# Side-chain changes in a minibinder against a CheY-like receiver domain

The target was the chemotaxis protein CheY, or a CheY-like receiver (REC) domain, from *Atopomonas*.

Target sequence: MSPTMRHFVLIEDNPLDIDLIQRAFARLGQAQALQVVASCSQARQLFAQWQNQEALPALILLDINLHGESGLDLLEELRAQPLTEHIPVVVLSSSQEHCDIKRAYRSGVNAYLQKPMEFAELRSLLAEIASFWGQHNITCH

Starting minibinder: MAAVVKTARRNAREYLKKEKKKKKVTDKEIEEEVIRIIAKMFARTLAKKKGISLKEAKRLLAEEVKEELRR

The two are predicted to dock like this:
């Protein structure tokens, strides 16, 4: 049985957080649906590839604290291009800075959420997000 | 929606305390902010999935948030 898959992009450079989120998606049976992008440079390469008629993700999970750059710059880039301006973006961040939250919403983020500290909470949060955006066009399964 | 609403509630409470410079934020204020967060997050996609208007999608999400917060 092959699931009808829509894919998710995680933009996160912290190896511990990447591992935790990958494990959460694996527990959901969706490990193959998660594409990890570990830097702003890699993210911009991926955005350019989408311009070449590649499949768009169903959701981008975005950390704003990316070494050397702000993930909010990536959000603004996504919203500036017609192809990508409607892709759902959820920021998952350990940051609670008001300026970051305000900037994210001004830039068109769908949600700014603080990462839960407990893995079980993080897993439940990701399960609900993935269930909402990941279940489309089921023709079998 | 329980985990997403729980996360959004925590985020709304902190945001409202700082944004409104209040010692105490009412449950009604938190509920309204959670509804805004959840609608911003999900309403467009929900409307498309169910073939309903954006306004109706927001209404359905608001009712679900209210139910979750009463629990």
């Amino acid at each position: 049985m092959s699931p009808t898959m829509r894919h998710f992009v995680l933009i996160e450079d912290n190896p511990l957080d990447i591992d935790l989120i990958q494990r959460a998606f694996a527990r959901l049976g969706q490990a193959q649906a998660l594409q990890v992008v570990a830097s702003c440079s890699q993210a911009r390469q991926l955005f350019a590839q989408w311009q070449n008629q590649e499949a768009l993700p169903a959701l981008i999970l975005l950390d704003i604290n990316l070494h050397g750059e702000s993930g909010l710059d990536l959000l603004e880039e996504l919203r500036a291009q017609p192809l990508t301006e409607h892709i759902p973006v959820v920021v998952l961040s350990s940051s609670q800075e008001h300026c970051d939250i305000k900037r994210a919403y001004r830039s068109g983020v769908n949600a700014y959420l603080q990462k839960p500290m407990e893995f079980a909470e993080l897993r439940s949060l990701l399960a609900e997000i993935a269930s909402f955006w990941g279940q489309h066009n089921i023709t079998c399964h | 929606m329980a985990a997403v609403v729980k996360t959004a509630r925590r985020n709304a409470r902190e945001y409202l305390k700082k944004e409104k410079k209040k010692k105490k934020v009412t449950d009604k204020e938190i509920e309204e902010e959670v509804i805004r967060i959840i609608a911003k997050m999900f309403a467009r996609t929900l409307a498309k999935k169910k073939g309903i208007s954006l306004k109706e999608a927001k209404r359905l999400l608001a009712e679900e948030v209210k139910e979750e917060l009463r629990r």

All structures, and all verdicts on whether a mutation strengthened, weakened or maintained binding, were computed rather than measured.

## 1. Lys40Tyr and Phe42Trp

With Lys40Tyr and Phe42Trp in the binder's second helix, predicted affinity fell far below that of the starting design, the initial baseline. Binder Lys40 had lain against target Asn110 and made a backbone hydrogen bond to it, while Phe42 had met target Phe132 and Trp133. The mutant could not be placed reliably on the target. The larger rings may have been hard to accommodate, but their effects were not separated.

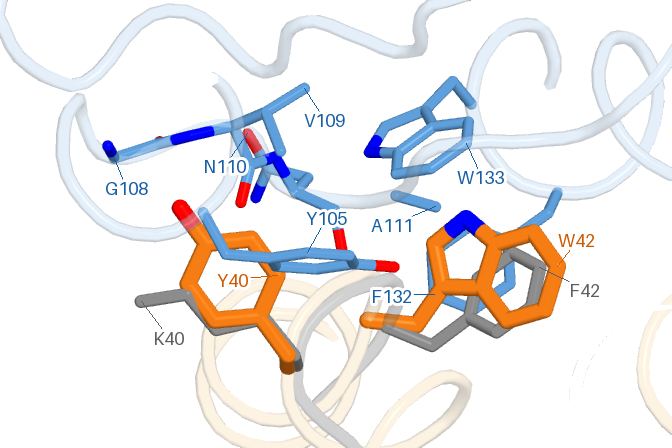
Lys40Tyr and Phe42Trp laid onto the earlier pose near target Asn110, Phe132 and Trp133, with old side chains gray, new ones orange and target residues blue. Each close-up shows one of several predicted models, with close polar atoms joined by dashes; only those that persist from model to model count as bonds in the text.

## 2. Met41Leu

Met41Leu, also in the second helix, reduced predicted binding. The methionine had reached a hydrophobic patch formed by target Val90, Ala111, Leu113, Ile129 and Trp133, whereas the mutant gave no dependable model of the complex. Leucine is also nonpolar but is shorter and branched, which suggested that reach and flexibility mattered here.

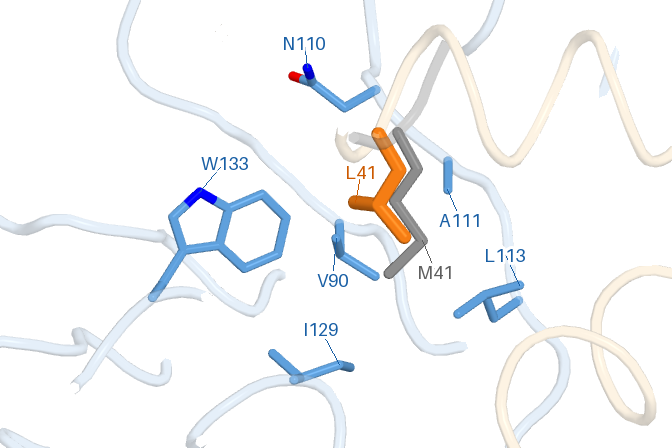
Met41Leu among target Val90, Ala111, Leu113, Ile129 and Trp133.

## 3. Val4Thr

The predicted effect of Val4Thr was strongly negative. Near the start of the binder's first helix, Val4 had rested against target Leu125 and Glu128, hydrogen-bonding to the latter through its backbone. Threonine has nearly the same shape but replaces a methyl with a hydroxyl. The mutant's placement was uncertain, though burying a polar group beside target Leu125 was a plausible cost.

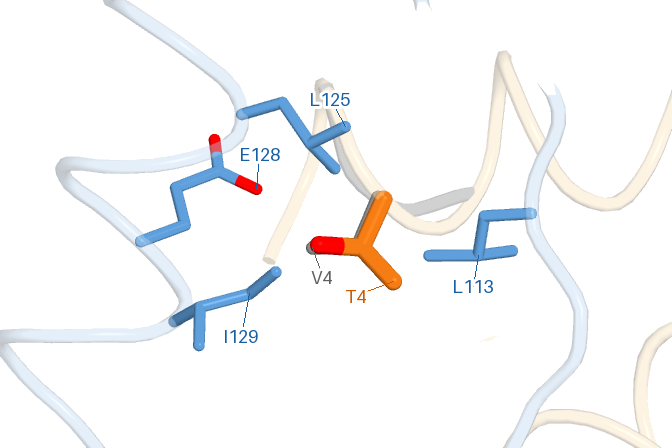
Val4Thr laid onto the earlier pose beside target Leu113, Leu125, Glu128 and Ile129.

## 4. Ala8Val and Lys49Val

Together, Ala8Val and Lys49Val improved predicted binding, and this mutant became the baseline. In the first helix, Val8 only grazed target Leu113, as alanine had. In the second, Val49 kept the contact with target His136 but gave up lysine's hydrogen bond to the backbone of target Phe132. Binder Met41 also lost contact with target Leu113. These changes offered no clear explanation for the gain.

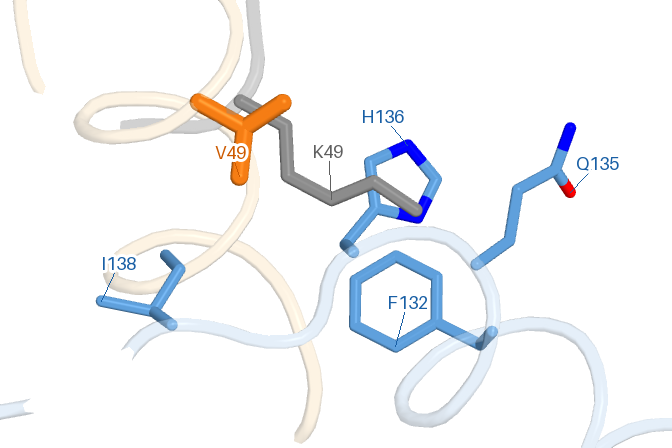
Lys49Val near target Phe132, Gln135, His136 and Ile138.

## 5. Tyr15Phe and Met41Ala

Predicted affinity fell sharply with Tyr15Phe and Met41Ala. In the first helix, Phe15 retained tyrosine's contacts with target His98 and Ile101 and added Lys102. Binder Ala41, however, touched only target Asn110, losing methionine's backbone hydrogen bond there and its reach to Ala111, Ile129 and Trp133. Binder Asn11 also shifted its hydrogen bond from the backbone of target Gln114 to that of Tyr112. The vacated hydrophobic patch was the likeliest cause, although neither mutation was tested alone.

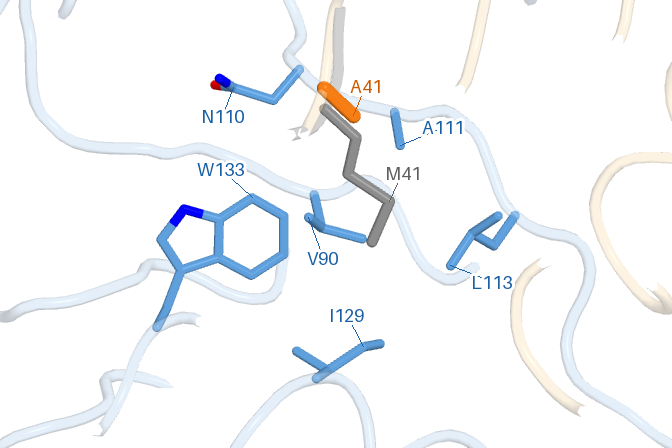
Met41Ala with target Asn110, Ala111, Ile129 and Trp133.

## 6. Phe42Trp

On its own, Phe42Trp greatly reduced predicted binding. The binder's phenylalanine had nestled against target Phe132 and Trp133, but with tryptophan no convincing bound arrangement emerged. The double ring was probably too bulky for this aromatic cluster. It could also have accounted for the loss in mutant 1, leaving the effect of Lys40Tyr unknown.

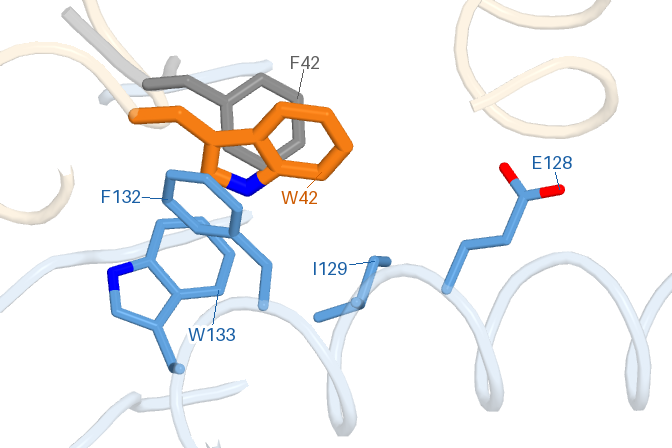
Phe42Trp beside target Glu128, Ile129, Phe132 and Trp133.

## 7. Lys40Arg and Phe42Tyr

With Lys40Arg and Phe42Tyr, predicted affinity rose markedly, and both mutations joined the baseline. Binder Arg40 preserved the contacts with target Tyr105 and Asn110, and Tyr42 those with target Phe132 and Trp133. Between them, Met41 gained a further backbone hydrogen bond to target Asn110. Unlike tryptophan, tyrosine keeps a single ring, and the pair may have seated the second helix better. Neither mutation could be credited individually.

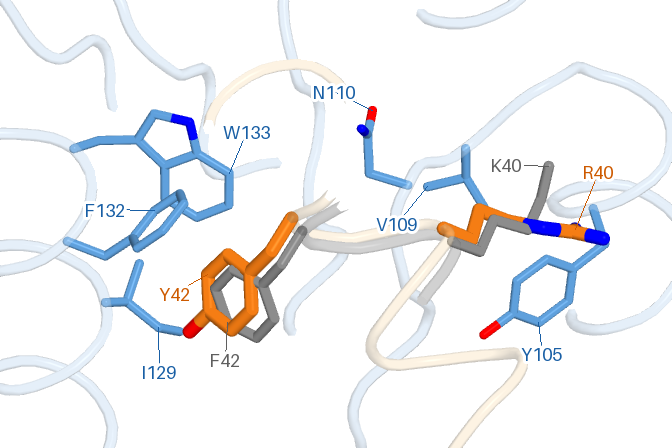
Lys40Arg and Phe42Tyr near target Tyr105, Asn110, Phe132 and Trp133.

## 8. Glu19Pro

Glu19Pro had a large negative predicted effect. From the binder's first helix, Glu19 had formed a hydrogen bond with target His98 and a salt bridge with Lys102. Proline made no lasting contact, and binder Met41 lost its hydrogen bonds to target Asn110, although new contacts appeared elsewhere. Besides removing the charge, proline lacks the backbone NH that a helix uses, so it may have distorted the binder.

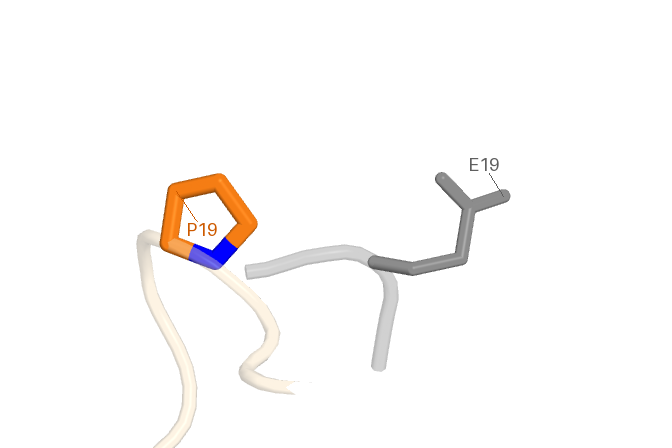
Glu19Pro with the old binder laid onto the new pose and no target residue close enough to be drawn.

## 9. Ala3Leu and Lys18Trp

Predicted binding was much reduced by Ala3Leu and Lys18Trp, both in the first helix. Leu3 added target Leu125 to its contacts with Ser124 and Glu128, and Trp18 leaned on target His98, which lysine had only brushed. Yet binder Thr7 parted from target Leu125, binder Tyr15 left target His98, and binder Asn11 lost its hydrogen bond to target Gln114. Extra bulk at either site may have displaced the stretch between them.

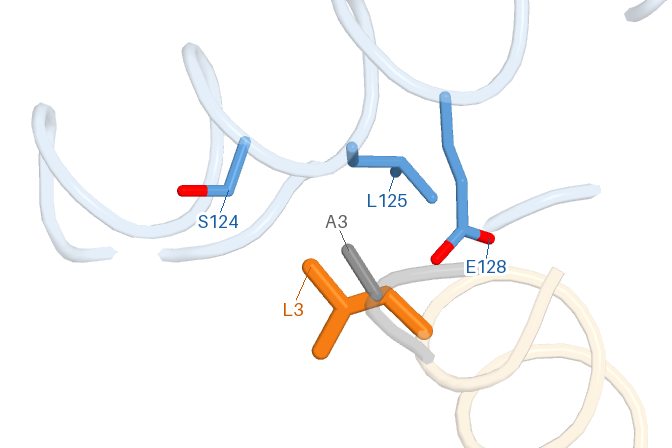
Ala3Leu beside target Ser124, Leu125 and Glu128.

## 10. Arg10Gln and Asn11Glu

The neighboring first-helix mutations Arg10Gln and Asn11Glu made predicted affinity fall steeply. Gln10 offered nothing in place of arginine's salt bridge with target Glu121. Binder Glu11 kept the hydrogen bond to the backbone of target Gln114 and lay against Leu113 and Gln114. The missing ion pair, a partly buried carboxylate, or both may have outweighed contacts gained elsewhere.

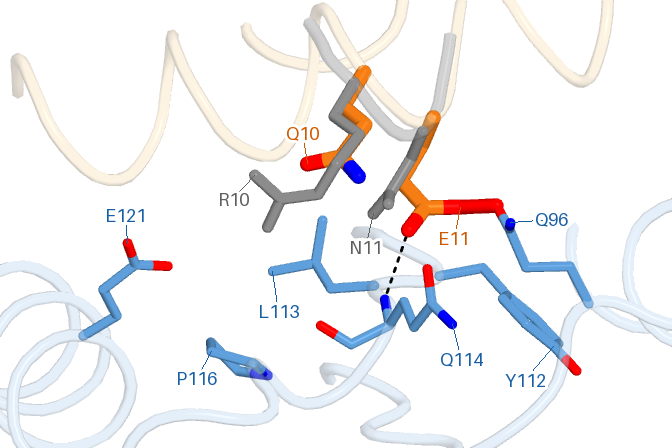
Arg10Gln and Asn11Glu near target Leu113, Gln114 and Glu121.

## 11. Asn11Phe

For Asn11Phe, the predicted effect was severely negative. The binder's asparagine had hydrogen-bonded to the backbone of Gln114 in a target strand, and the mutant found no trustworthy position. A phenyl ring cannot make that bond and needs more room. Together with mutant 10, this suggested a preference for a small, neutral, polar side chain.

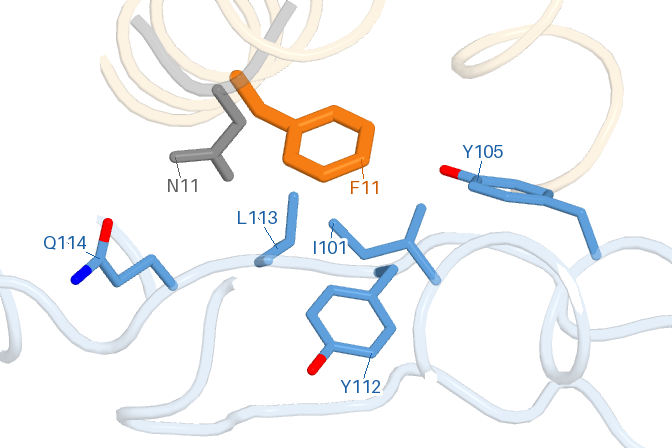
Asn11Phe with target Ile101, Tyr105, Tyr112, Leu113 and Gln114.

## 12. Glu14Phe and Glu19Gln

Combining Glu14Phe with Glu19Gln in the first helix reduced predicted binding. Binder position 14 remained in only marginal contact with target Gln96. Gln19 merely skimmed target His98, having lost both the hydrogen bond to it and the salt bridge with Lys102. Since glutamine suits a helix and resembles glutamate in size, the result hinted that the charge mattered, though Glu14Phe could have contributed.

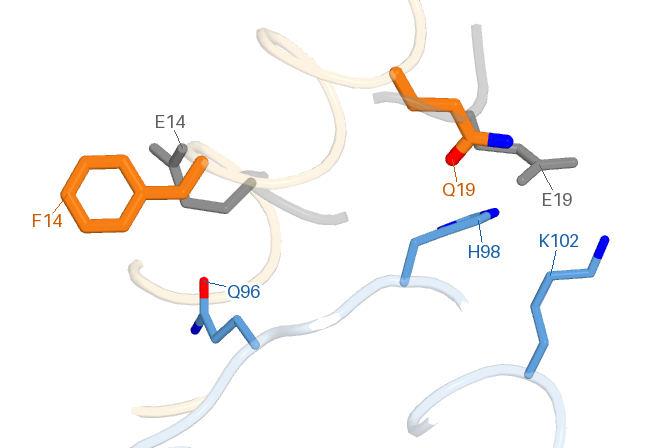
Glu14Phe and Glu19Gln near target Gln96, His98 and Lys102.

## 13. Val8Ala

The reversion Val8Ala left predicted binding essentially unchanged, and the baseline kept valine. The faint contact with target Leu113 disappeared, while binder Asn11 gained contact with target Gln114. The choice between these two side chains seemed to matter little, pointing indirectly to Lys49Val as the useful change in mutant 4.

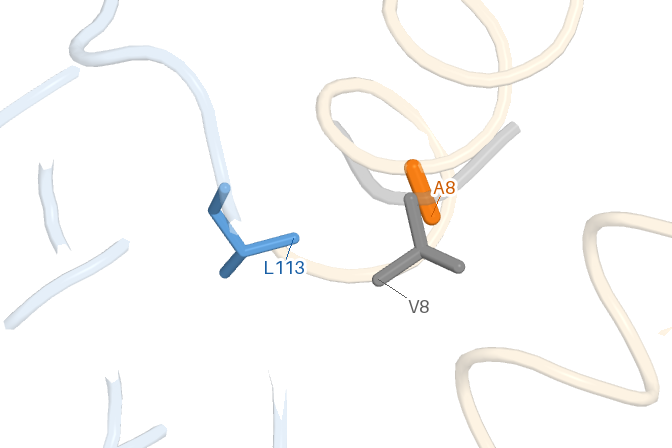
Val8Ala beside target Leu113.

## 14. Tyr42Ala

Tyr42Ala brought a large fall in predicted affinity. The binder's tyrosine had engaged both Phe132 and Trp133 of the target, but alanine reached only Phe132. Taken with Phe42Trp, this implied a narrow size preference, in which a methyl group covered too little of the aromatic surface and a double ring fitted poorly.

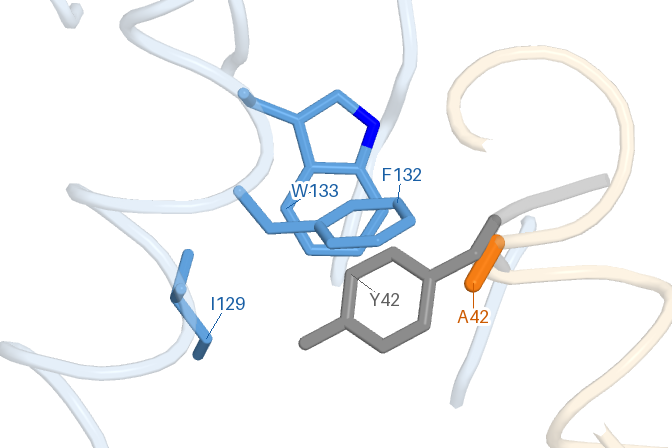
Tyr42Ala next to target Ile129, Phe132 and Trp133.

## 15. Glu14Asn and Met41Gln

Glu14Asn with Met41Gln strongly reduced predicted binding. Binder Asn14 lost only a glancing contact with target Gln96. Binder Gln41 still touched target Ala111 and formed hydrogen bonds to Tyr105 and the backbone of Tyr112, but it abandoned Val90, Ile129, Trp133 and the bonds to Asn110. The links from binder Asn11, Tyr15 and Glu19 to target Gln114, Ile101 and Lys102, respectively, also disappeared. Although the mutations were not separated, the new polar bonds seemed a poor substitute for methionine's hydrophobic fit.

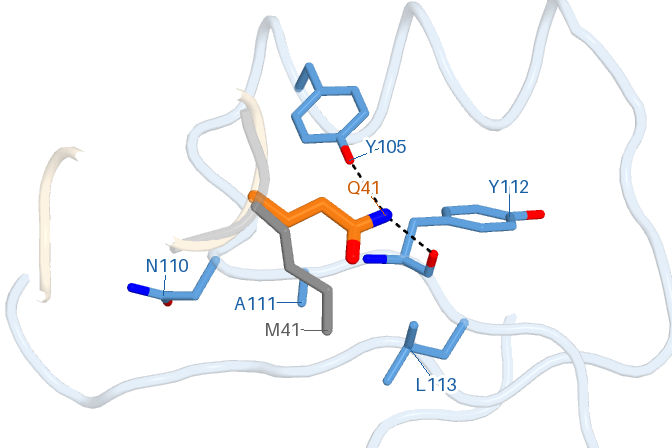
Met41Gln near target Tyr105, Asn110, Ala111 and Tyr112, with the old binder laid onto the new pose.

## 16. Arg40Ile

The predicted effect of Arg40Ile was positive, and the mutant became the baseline. Binder Ile40 still lay against target Tyr105 and Asn110, though without the backbone hydrogen bond to Asn110, and binder Met41 now also rested on that residue. A positive charge was apparently unnecessary here, and a compact nonpolar side chain may have better suited the ring of target Tyr105.

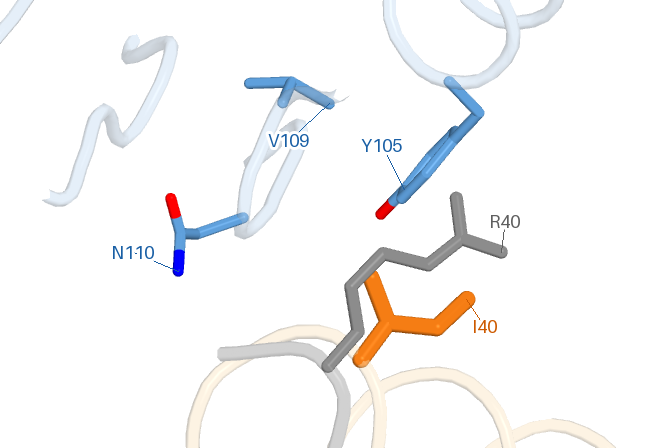
Arg40Ile beside target Tyr105, Val109 and Asn110.

## What the predictions favored

Mutant 16 was the best design overall. It carried Ala8Val, Lys40Ile, Phe42Tyr and Lys49Val, had a confidently modelled interface, and far exceeded the starting design in predicted binding.

Final sequence: MAAVVKTVRRNAREYLKKEKKKKKVTDKEIEEEVIRIIAIMYARTLAKVKGISLKEAKRLLAEEVKEELRR

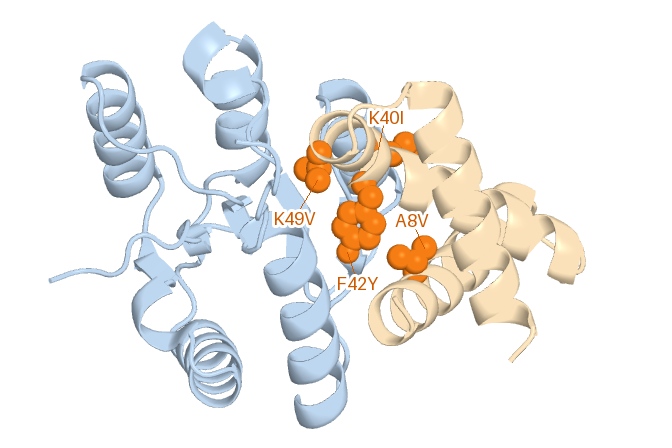
The final complex, with the target pale blue, the binder pale orange and side chains that differ from the start shown as orange spheres.

In the binder's second helix, the predictions favored closely fitted hydrophobic side chains. Flexible Met41 reached target Ala111, Ile129 and Trp133 while its backbone bonded to Asn110, and every mutant with leucine, alanine or glutamine in its place fared worse. Binder position 42 called for a single aromatic ring against target Phe132 and Trp133, rather than tryptophan or alanine. On the flanks, binder Ile40 and Val49 served without a charge beside target Tyr105 and His136, respectively.

In the first helix, they favored nonpolar Val4 against target Leu125 and the small amide of Asn11 at the backbone of target Gln114. Paired mutations and a proline substitution gave less direct support to basic Arg10 opposite target Glu121 and acidic Glu19 near target His98 and Lys102, although in the final model Glu19 engaged only His98.

The changes to avoid, on these predictions, were polar groups at hydrophobic anchors, proline within the first helix, and excess bulk where the fit was already close. New contacts were no guarantee of better predicted binding when established ones were lost.